The target is a YgiT-type zinc finger protein from Bacillales, possibly a single domain of a larger chain. Its binding site combines exposed strands, neighboring cysteine-bearing loops and a helical patch. The binder is a nanobody of 123 residues. Every complex described here is a computer model, and every binding outcome is a prediction drawn from such models, with nothing measured.

Target sequence: MLLAERQKKQRVETPCRCGSNASLQIGTVEHLVGKSQILIHNIPHYYCSFCGRKSYDINMKVTPFLKIAYKRGLKEFDWNQKDSLL

Starting nanobody: QVQLQESGGGLVQPGGSLRLSCAASGDITDNFNMGWYRQAPGHQRELVAVKRVGLSPKYTESVKGRFTISRDNARKMVYLQMNSLKPEDTAVYYCNALSGLIREGEGEDPDYWGQGTQVTVSS

Predicted structure:
Amino acid sequence: MLLAERQKKQRVETPCRCGSNASLQIGTVEHLVGKSQILIHNIPHYYCSFCGRKSYDINMKVTPFLKIAYKRGLKEFDWNQKDSLL
Amino acid sequence: QVQLQESGGGLVQPGGSLRLSCAASGDITDNFNMGWYRQAPGHQRELVAVKRVGLSPKYTESVKGRFTISRDNARKMVYLQMNSLKPEDTAVYYCNALSGLIREGEGEDPDYWGQGTQVTVSS
Repeated sequence: MLLAERQKKQRVETPCRCGSNASLQIGTVEHLVGKSQILIHNIPHYYCSFCGRKSYDINMKVTPFLKIAYKRGLKEFDWNQKDSLL
Repeated sequence: QVQLQESGGGLVQPGGSLRLSCAASGDITDNFNMGWYRQAPGHQRELVAVKRVGLSPKYTESVKGRFTISRDNARKMVYLQMNSLKPEDTAVYYCNALSGLIREGEGEDPDYWGQGTQVTVSS
């Protein structure tokens, strides 16, 4: 059995800098790109219900899509349809 | 580009009260989540209270019922009313701000900090 073929398990929680835990959820996250605000809908992210901090898994490659959306003047896009921006 | 300045710390006897103030300036908006942290000698910094936009305040368990966070958006001020103070509340208290946004190229919502104000509770 090849270890590379095991399905990567997504963490349901991660430690938050505030001392609590952040939980995995799917929803809209606001981003700042230059002076523009861009919303990504339906994106997996961690949210700490205690302090409000948001974060992405370290392996989540969000920045390339934000740059494309910015160049096209988009103010929002759906994460489930992100490949249509390529 | 957000600056936070705390004030109102001092020495107080157990059972006493203090009100901390945090003046915010720079590129801060009403959409920031504002909070108070504290750090005692030999301990890690811990969250005390937070006021998230559009939600009721949250408090760490040890201060519930004794501390109240409030904010004045017009004056860009955040307050922490601390009642029934105990020796274990002794710490440097820091104001904190989260924008609610993730900046391009970053993996999390970064925060801004004040310089801290000392609170000492002793008999």

Residues are numbered sequentially along each chain, without an antibody numbering scheme. At the start, the binder's CDR3 pairs its backbone with target strand residues Glu30, Leu32, Lys54 and Tyr56, and also reaches the target's helical Thr63 and Lys67. CDR2 and the framework cover the target loops at Cys18 and Ser49 to Cys51. Each variant is made from the running best and compared with it.

V50A+E104P is predicted to stabilize the complex. In CDR2, Val50 packs against target Cys51, while the smaller alanine only grazes Phe50 and Cys51. In CDR3, proline keeps Glu104's contact with target Val33 but gives up the salt bridge to Lys67, the packing on Thr63 and Lys67, and the backbone hydrogen bond with Leu32. Binder Leu101 gains contact with target Leu32, while binder Arg52 and Lys58 lose hydrogen bonds to the target's Tyr47 and Ser49 backbone, respectively. These mostly negative shifts do not explain the gain. Proline may stiffen the loop in a useful shape, but neither change is tested alone. Both enter the running best.

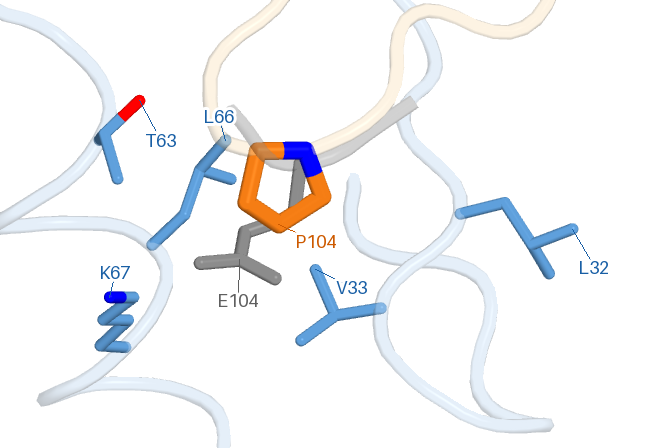
E104P beside target Leu32, Val33, Thr63, Leu66 and Lys67, with the old side chain gray, the new one orange and target residues blue. Throughout, dashed lines are the polar contacts of just the one model drawn; only those that persist from model to model count as bonds in the text.

With E108N, predicted affinity decreases sharply. Glu108 in CDR3 forms a salt bridge with target Arg17 and rests against Ser55. The shorter, neutral asparagine keeps only the Ser55 contact, and the neighboring binder Asp109 loses its backbone hydrogen bond to target Arg53. A negative charge with enough reach to meet Arg17 appears to matter here, and Glu108 stays.

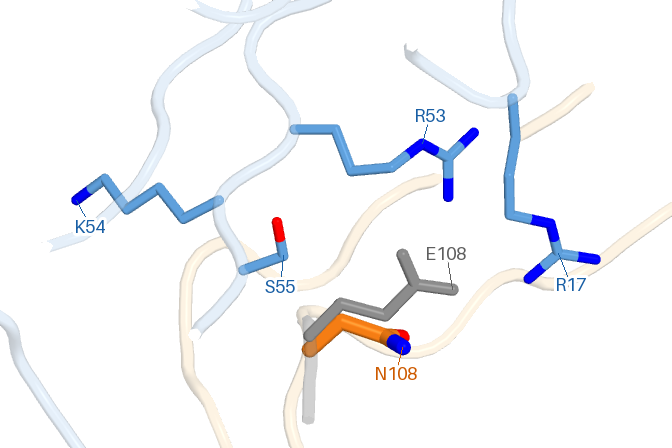
E108N with target Arg17, Arg53, Lys54 and Ser55.

G105S is predicted to destabilize the complex severely. The backbone of Gly105 in CDR3 hydrogen-bonds to target Thr63, but the serine variant has no reliable docked arrangement, so its contacts cannot be read. Glycine can adopt backbone angles that other residues resist, and the loop may need that freedom, or simply the lack of a side chain, where it passes the helix. Gly105 is kept.

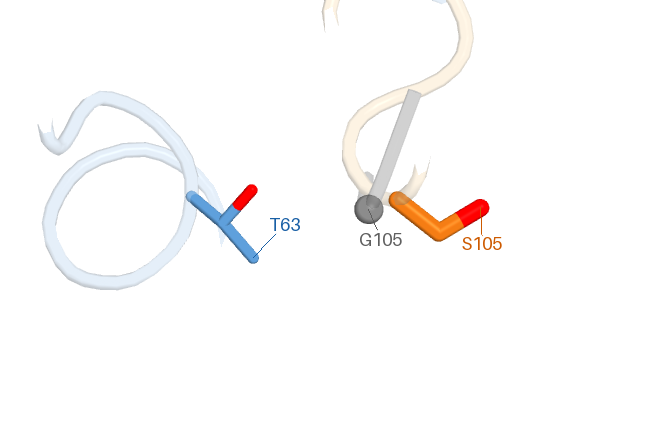
G105S beside target Thr63.

The L98S variant is predicted to bind much more weakly. Leu98 in CDR3 lies against target Cys51 and Arg53, and with serine in its place the model cannot position the nanobody with confidence. Leucine offers a nonpolar surface suited to a cysteine and to the hydrocarbon stem of an arginine. A small hydroxyl side chain probably leaves that patch uncovered, and leucine remains.

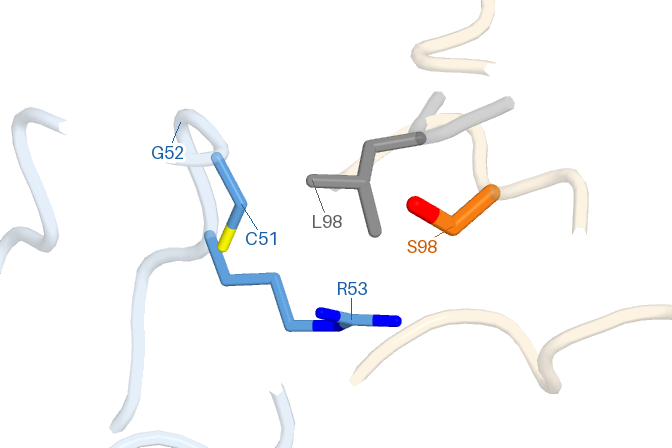
L98S with target Cys51, Gly52 and Arg53.

I102H brings a large decrease in predicted affinity. Ile102 in CDR3 packs among target Val29, His31, Lys54 and Tyr56 while its backbone pairs with Glu30 and Leu32. No dependable complex emerges with histidine. Isoleucine is hydrophobic and, being branched near the backbone, favors an extended strand. A flat, polar ring likely serves both the packing and the pairing less well. The running best retains Ile102.

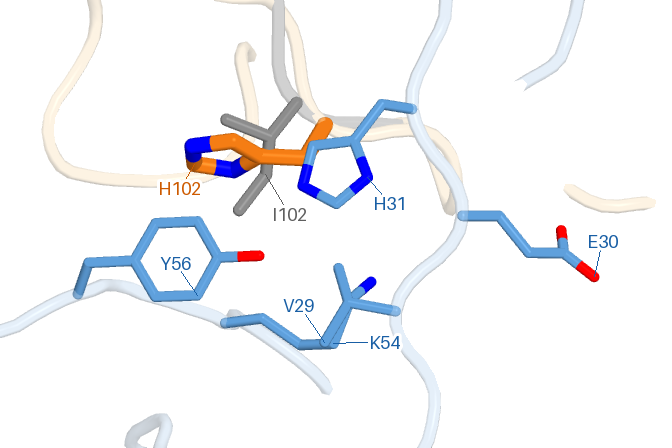
I102H amid target Val29, Glu30, His31, Lys54 and Tyr56.

N33F is predicted to destabilize the complex substantially. Asn33 in CDR1 makes only glancing contact with target Cys51 and Gly52, and phenylalanine packs on both. However, binder Arg52 loses its hydrogen bond to the target Ser49 backbone and its packing on Ser49 and Cys51. The ring seems to gain its contacts by disturbing a more valuable neighbor, and the change is dropped.

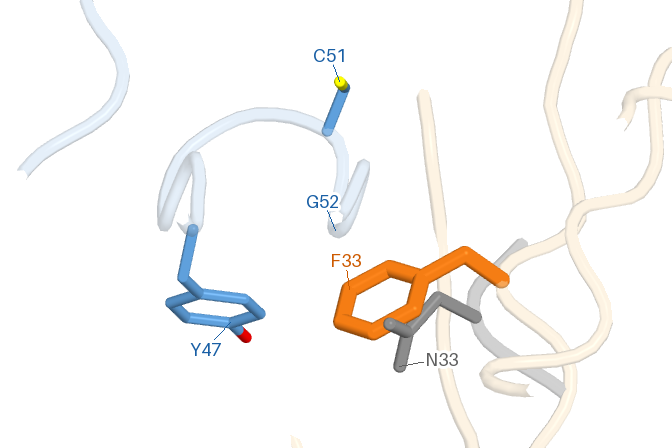
N33F near target Tyr47, Cys51 and Gly52.

Predicted affinity increases with D109N. Asp109 in CDR3 uses its backbone to hydrogen-bond with target Arg53 and Lys54. Asparagine preserves those bonds and adds one from its side chain to the Lys54 backbone, while binder Leu98 gains contact with target Gly52. An amide can donate a hydrogen bond to a backbone carbonyl, which a carboxylate cannot, and this may be the advantage. The aspartate has no salt bridge to lose, despite its basic surroundings. Asn109 joins the running best.

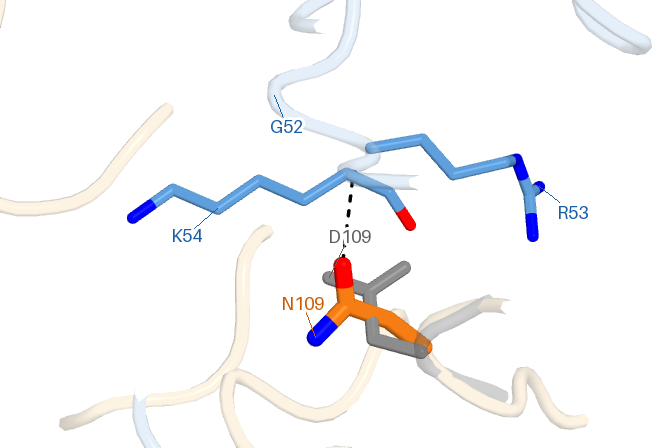
D109N alongside target Gly52, Arg53 and Lys54.

D111Q is predicted to make binding far weaker. In the running best, Asp111 in CDR3 forms salt bridges with both Arg17 and Arg53 of the target. With glutamine, the placement of the nanobody becomes uncertain. Unlike the aspartate at binder position 109, this one is directly paired with positive charges, and a longer, neutral amide is probably a poor substitute. The change is not kept.

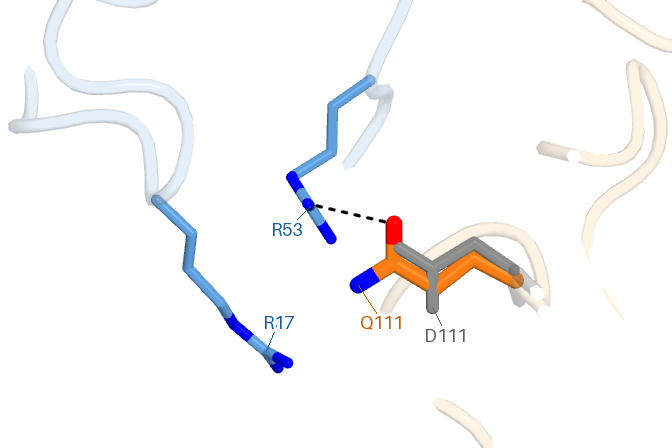
D111Q with target Arg17 and Arg53.

For D111V, predicted affinity decreases steeply. Valine offers neither charge nor side-chain hydrogen bonds to target Arg17 and Arg53, and it too yields no trustworthy model of the complex. Since a polar and a nonpolar replacement fare alike, the lost carboxylate is the simplest explanation. Asp111 stays.

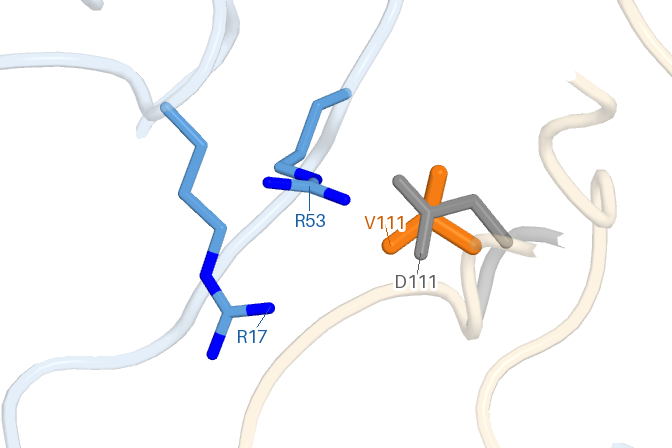
D111V with target Arg17 and Arg53.

The G100N variant is predicted to bind more tightly. Gly100 in CDR3 hardly reaches target Glu30, whereas asparagine hydrogen-bonds to it. Elsewhere, binder Ala50 settles against target Phe50. The amide plausibly helps by giving the acidic side chain a partner just where CDR3 begins to pair with the target strand. Asn100 is carried forward.

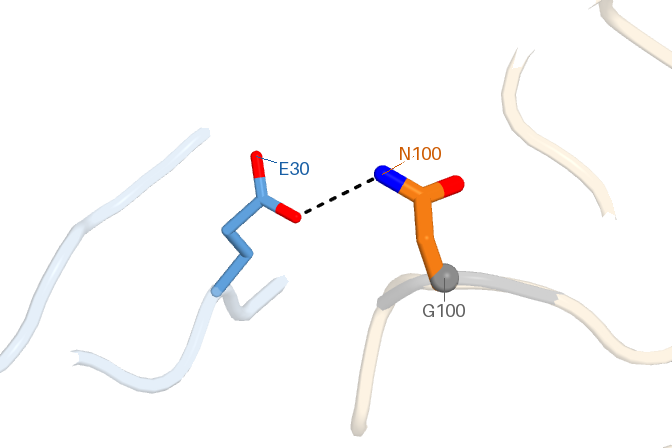
G100N next to target Glu30.

N33G+G105D is predicted to destabilize the complex greatly. Glycine at CDR1 position 33 has no persistent target contact, and Asp105 merely brushes target Thr63, without the backbone hydrogen bond that Gly105 makes. Binder Pro104 picks up contact with Thr63, but binder Ala50, Arg52 and Leu98 lose their packing on target Phe50, Ser49 and Cys51, respectively. The result agrees with a need for glycine at 105, although the cost cannot be divided between the two changes. Neither is retained.

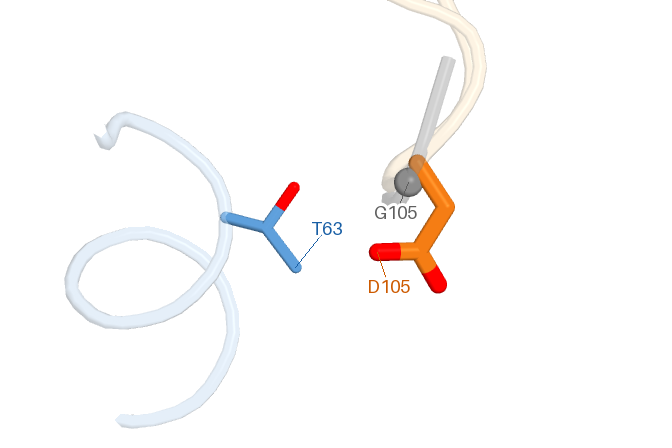
The G105D change with target Thr63.

With L55R, the nanobody is predicted to bind more weakly. Leu55 in CDR2 sits at the rim of the interface, lightly touching target Tyr47, and arginine finds no lasting partner. Binder Asn109 gains packing on target Lys54, while binder Ala50 and Glu108 lose theirs on target Phe50 and Arg53. These distant shifts give no clear cause, though even slight nonpolar contact with the tyrosine may be worth more than an unpaired charge. Leu55 remains.

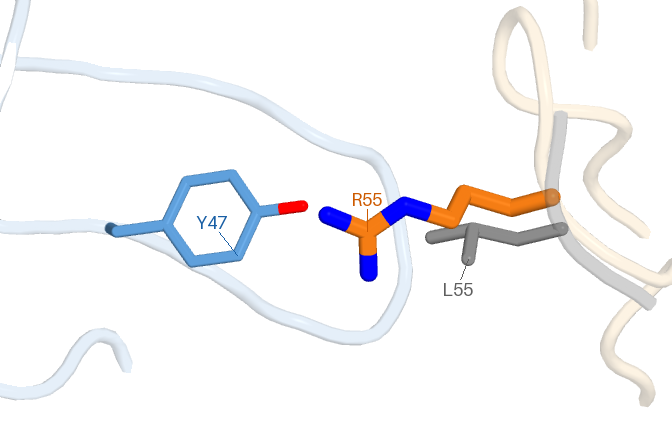
L55R near target Tyr47.

Predicted affinity decreases with N33S. Serine keeps a faint contact with target Cys51 but not with Gly52. Binder Tyr37 gains a hydrogen bond to target Arg53, and Asn109 packs on target Lys54, yet binder Ala50, Arg52 and Leu98 again lose packing along the target's Ser49 to Cys51 loop. Every replacement of Asn33, larger or smaller, coincides with binder Arg52 losing contact with target Ser49. This suggests that the asparagine supports its neighbors while touching little itself, and it is kept.

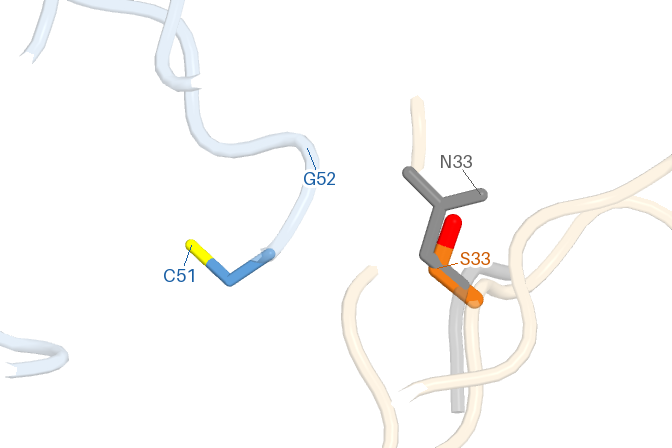
N33S with target Cys51 and Gly52.

L98E+P104L is predicted to bind far more weakly. In the running best, Leu98 covers target Cys51, Gly52 and Arg53, and Pro104 rests on target Val33. The variant gives no credible bound structure. Glutamate puts a charge where nonpolar packing has been, even if Arg53 is close, and leucine removes the proline's constraint on CDR3. Either or both could be responsible, and both are discarded.

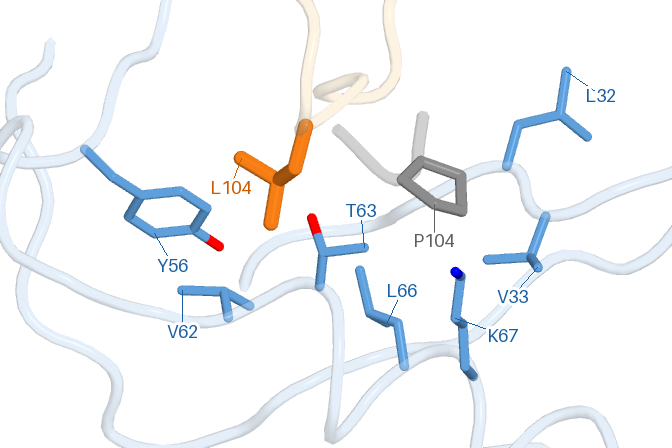
The P104L change among target Leu32, Val33, Tyr56, Val62, Thr63, Leu66 and Lys67.

R52F+N100F causes a large decrease in predicted affinity. Arg52 in CDR2 hydrogen-bonds to target Tyr47 and the Ser49 backbone, and packs on Ser49, Cys51 and Gly52. Phenylalanine retains only the packing on the last two. At binder position 100, the other phenylalanine skims target Glu30 with no hydrogen bond. Binder Leu47 also loses contact with target Cys18, as do binder Ala50 and Lys58 with target Phe50. Both changes remove hydrogen-bonding groups from polar partners, a likely cause, though their separate effects are unknown. The running best is unchanged.

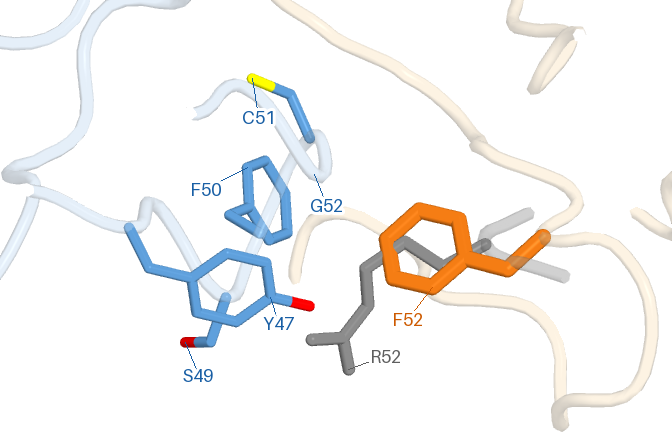
The R52F change with target Tyr47, Ser49, Phe50, Cys51 and Gly52.

L98H is predicted to destabilize the complex markedly. Histidine still packs on target Cys51 and Arg53 and adds a hydrogen bond to the Cys51 backbone, while binder Tyr37 gains one to Arg53. The contact with target Gly52 disappears, however, along with the packing of binder Leu47, Ala50 and Glu108 on target Cys51, Phe50 and Arg53, respectively. The new polar bonds apparently do not make up for a poorer fit across this patch, so Leu98 stays.

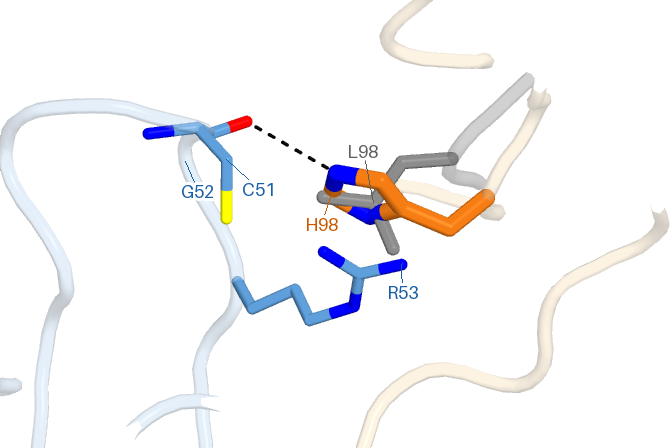
L98H against target Cys51, Gly52 and Arg53.

With L98P, predicted affinity decreases drastically. Leucine's contacts with target Cys51, Gly52 and Arg53 give way to a complex too uncertain to interpret. Proline is nonpolar, but it has little reach and restricts the backbone near the base of CDR3. Together with the serine, glutamate and histidine variants, this suggests that the position needs leucine's shape as well as its hydrophobicity. Proline is not adopted.

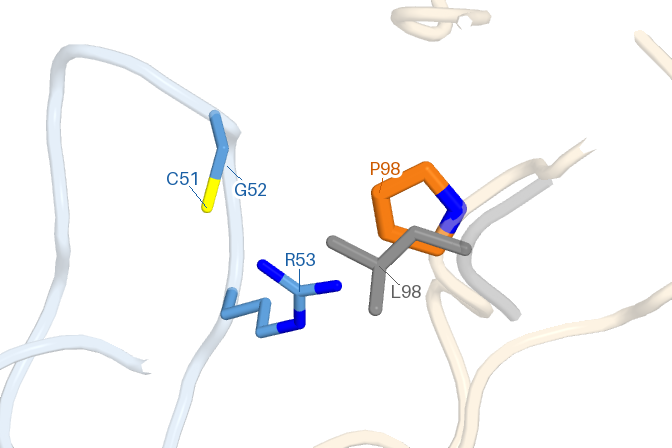
L98P with target Cys51, Gly52 and Arg53.

The I102T variant is predicted to bind much more weakly. Threonine keeps the backbone pairing with target Glu30 and Leu32 and the contact with His31, but loses Val29 and Tyr56. Binder Asn100 and Gly107 lose their hydrogen bonds with target Glu30 and Tyr56, and binder Leu101 leaves target His31. New contacts from binder Tyr37, Thr60 and Pro104, to target Arg53, Phe50 and Thr63 respectively, do not compensate. Threonine shares isoleucine's branching, so this result and the histidine one both point to hydrophobic filling as the missing feature. Ile102 is retained.

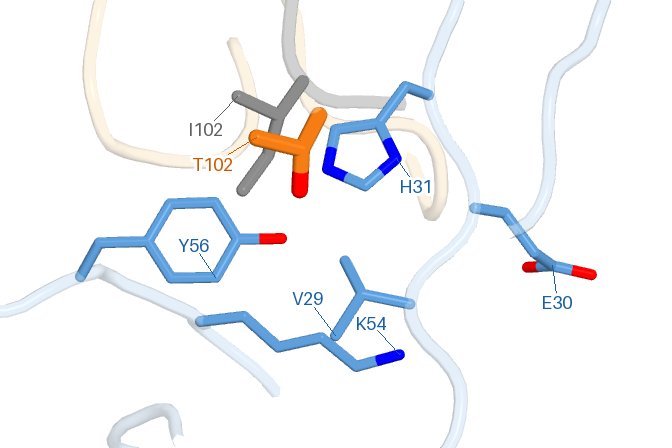
I102T amid target Val29, Glu30, His31, Lys54 and Tyr56.

The best design overall carries V50A+G100N+E104P+D109N. It is predicted to bind far more tightly than the starting nanobody, and its interface is modeled with confidence. The hydrogen bonds from binder Arg52 and Lys58 that lapse in the first variant are present again.

Final nanobody: QVQLQESGGGLVQPGGSLRLSCAASGDITDNFNMGWYRQAPGHQRELVAAKRVGLSPKYTESVKGRFTISRDNARKMVYLQMNSLKPEDTAVYYCNALSNLIRPGEGENPDYWGQGTQVTVSS

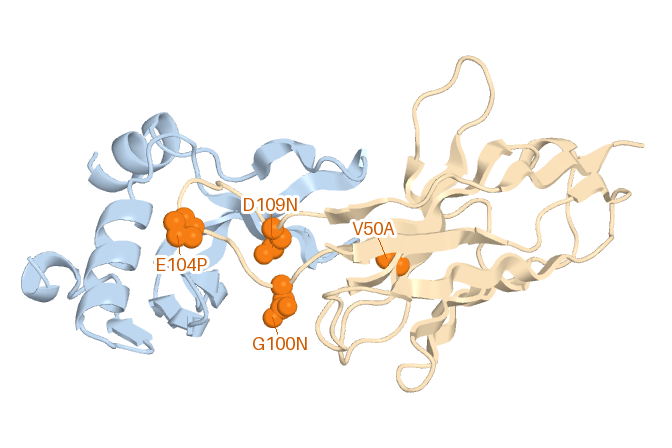
The whole final complex, with the target pale blue, the binder pale orange and the side chains that differ from the start as orange spheres.

For this target, the predictions favor a CDR3 that pairs its backbone with the exposed strands and is anchored by well-fitted aliphatic side chains: Ile102 against target Val29, His31 and Tyr56, and Leu98 over target Cys51, Gly52 and Arg53. They favor acids where salt bridges form, with binder Glu108 meeting target Arg17 and binder Asp111 meeting both Arg17 and Arg53. Amides suit binder positions 100 and 109, where they hydrogen-bond to target Glu30 and the Lys54 backbone.

Beside target Thr63, the preferred binder residue is glycine at 105. Binder Pro104 and Ala50 are supported only as a pair. Around target Tyr47 and the Ser49 to Cys51 loop, the models favor keeping binder Arg52 for its hydrogen bonds, with Asn33 and Leu55 left in place. They argue against polar or shorter replacements for the aliphatic anchors, neutralizing the salt-bridging acids, adding a side chain at 105, and gaining a local contact at the expense of the surrounding packing.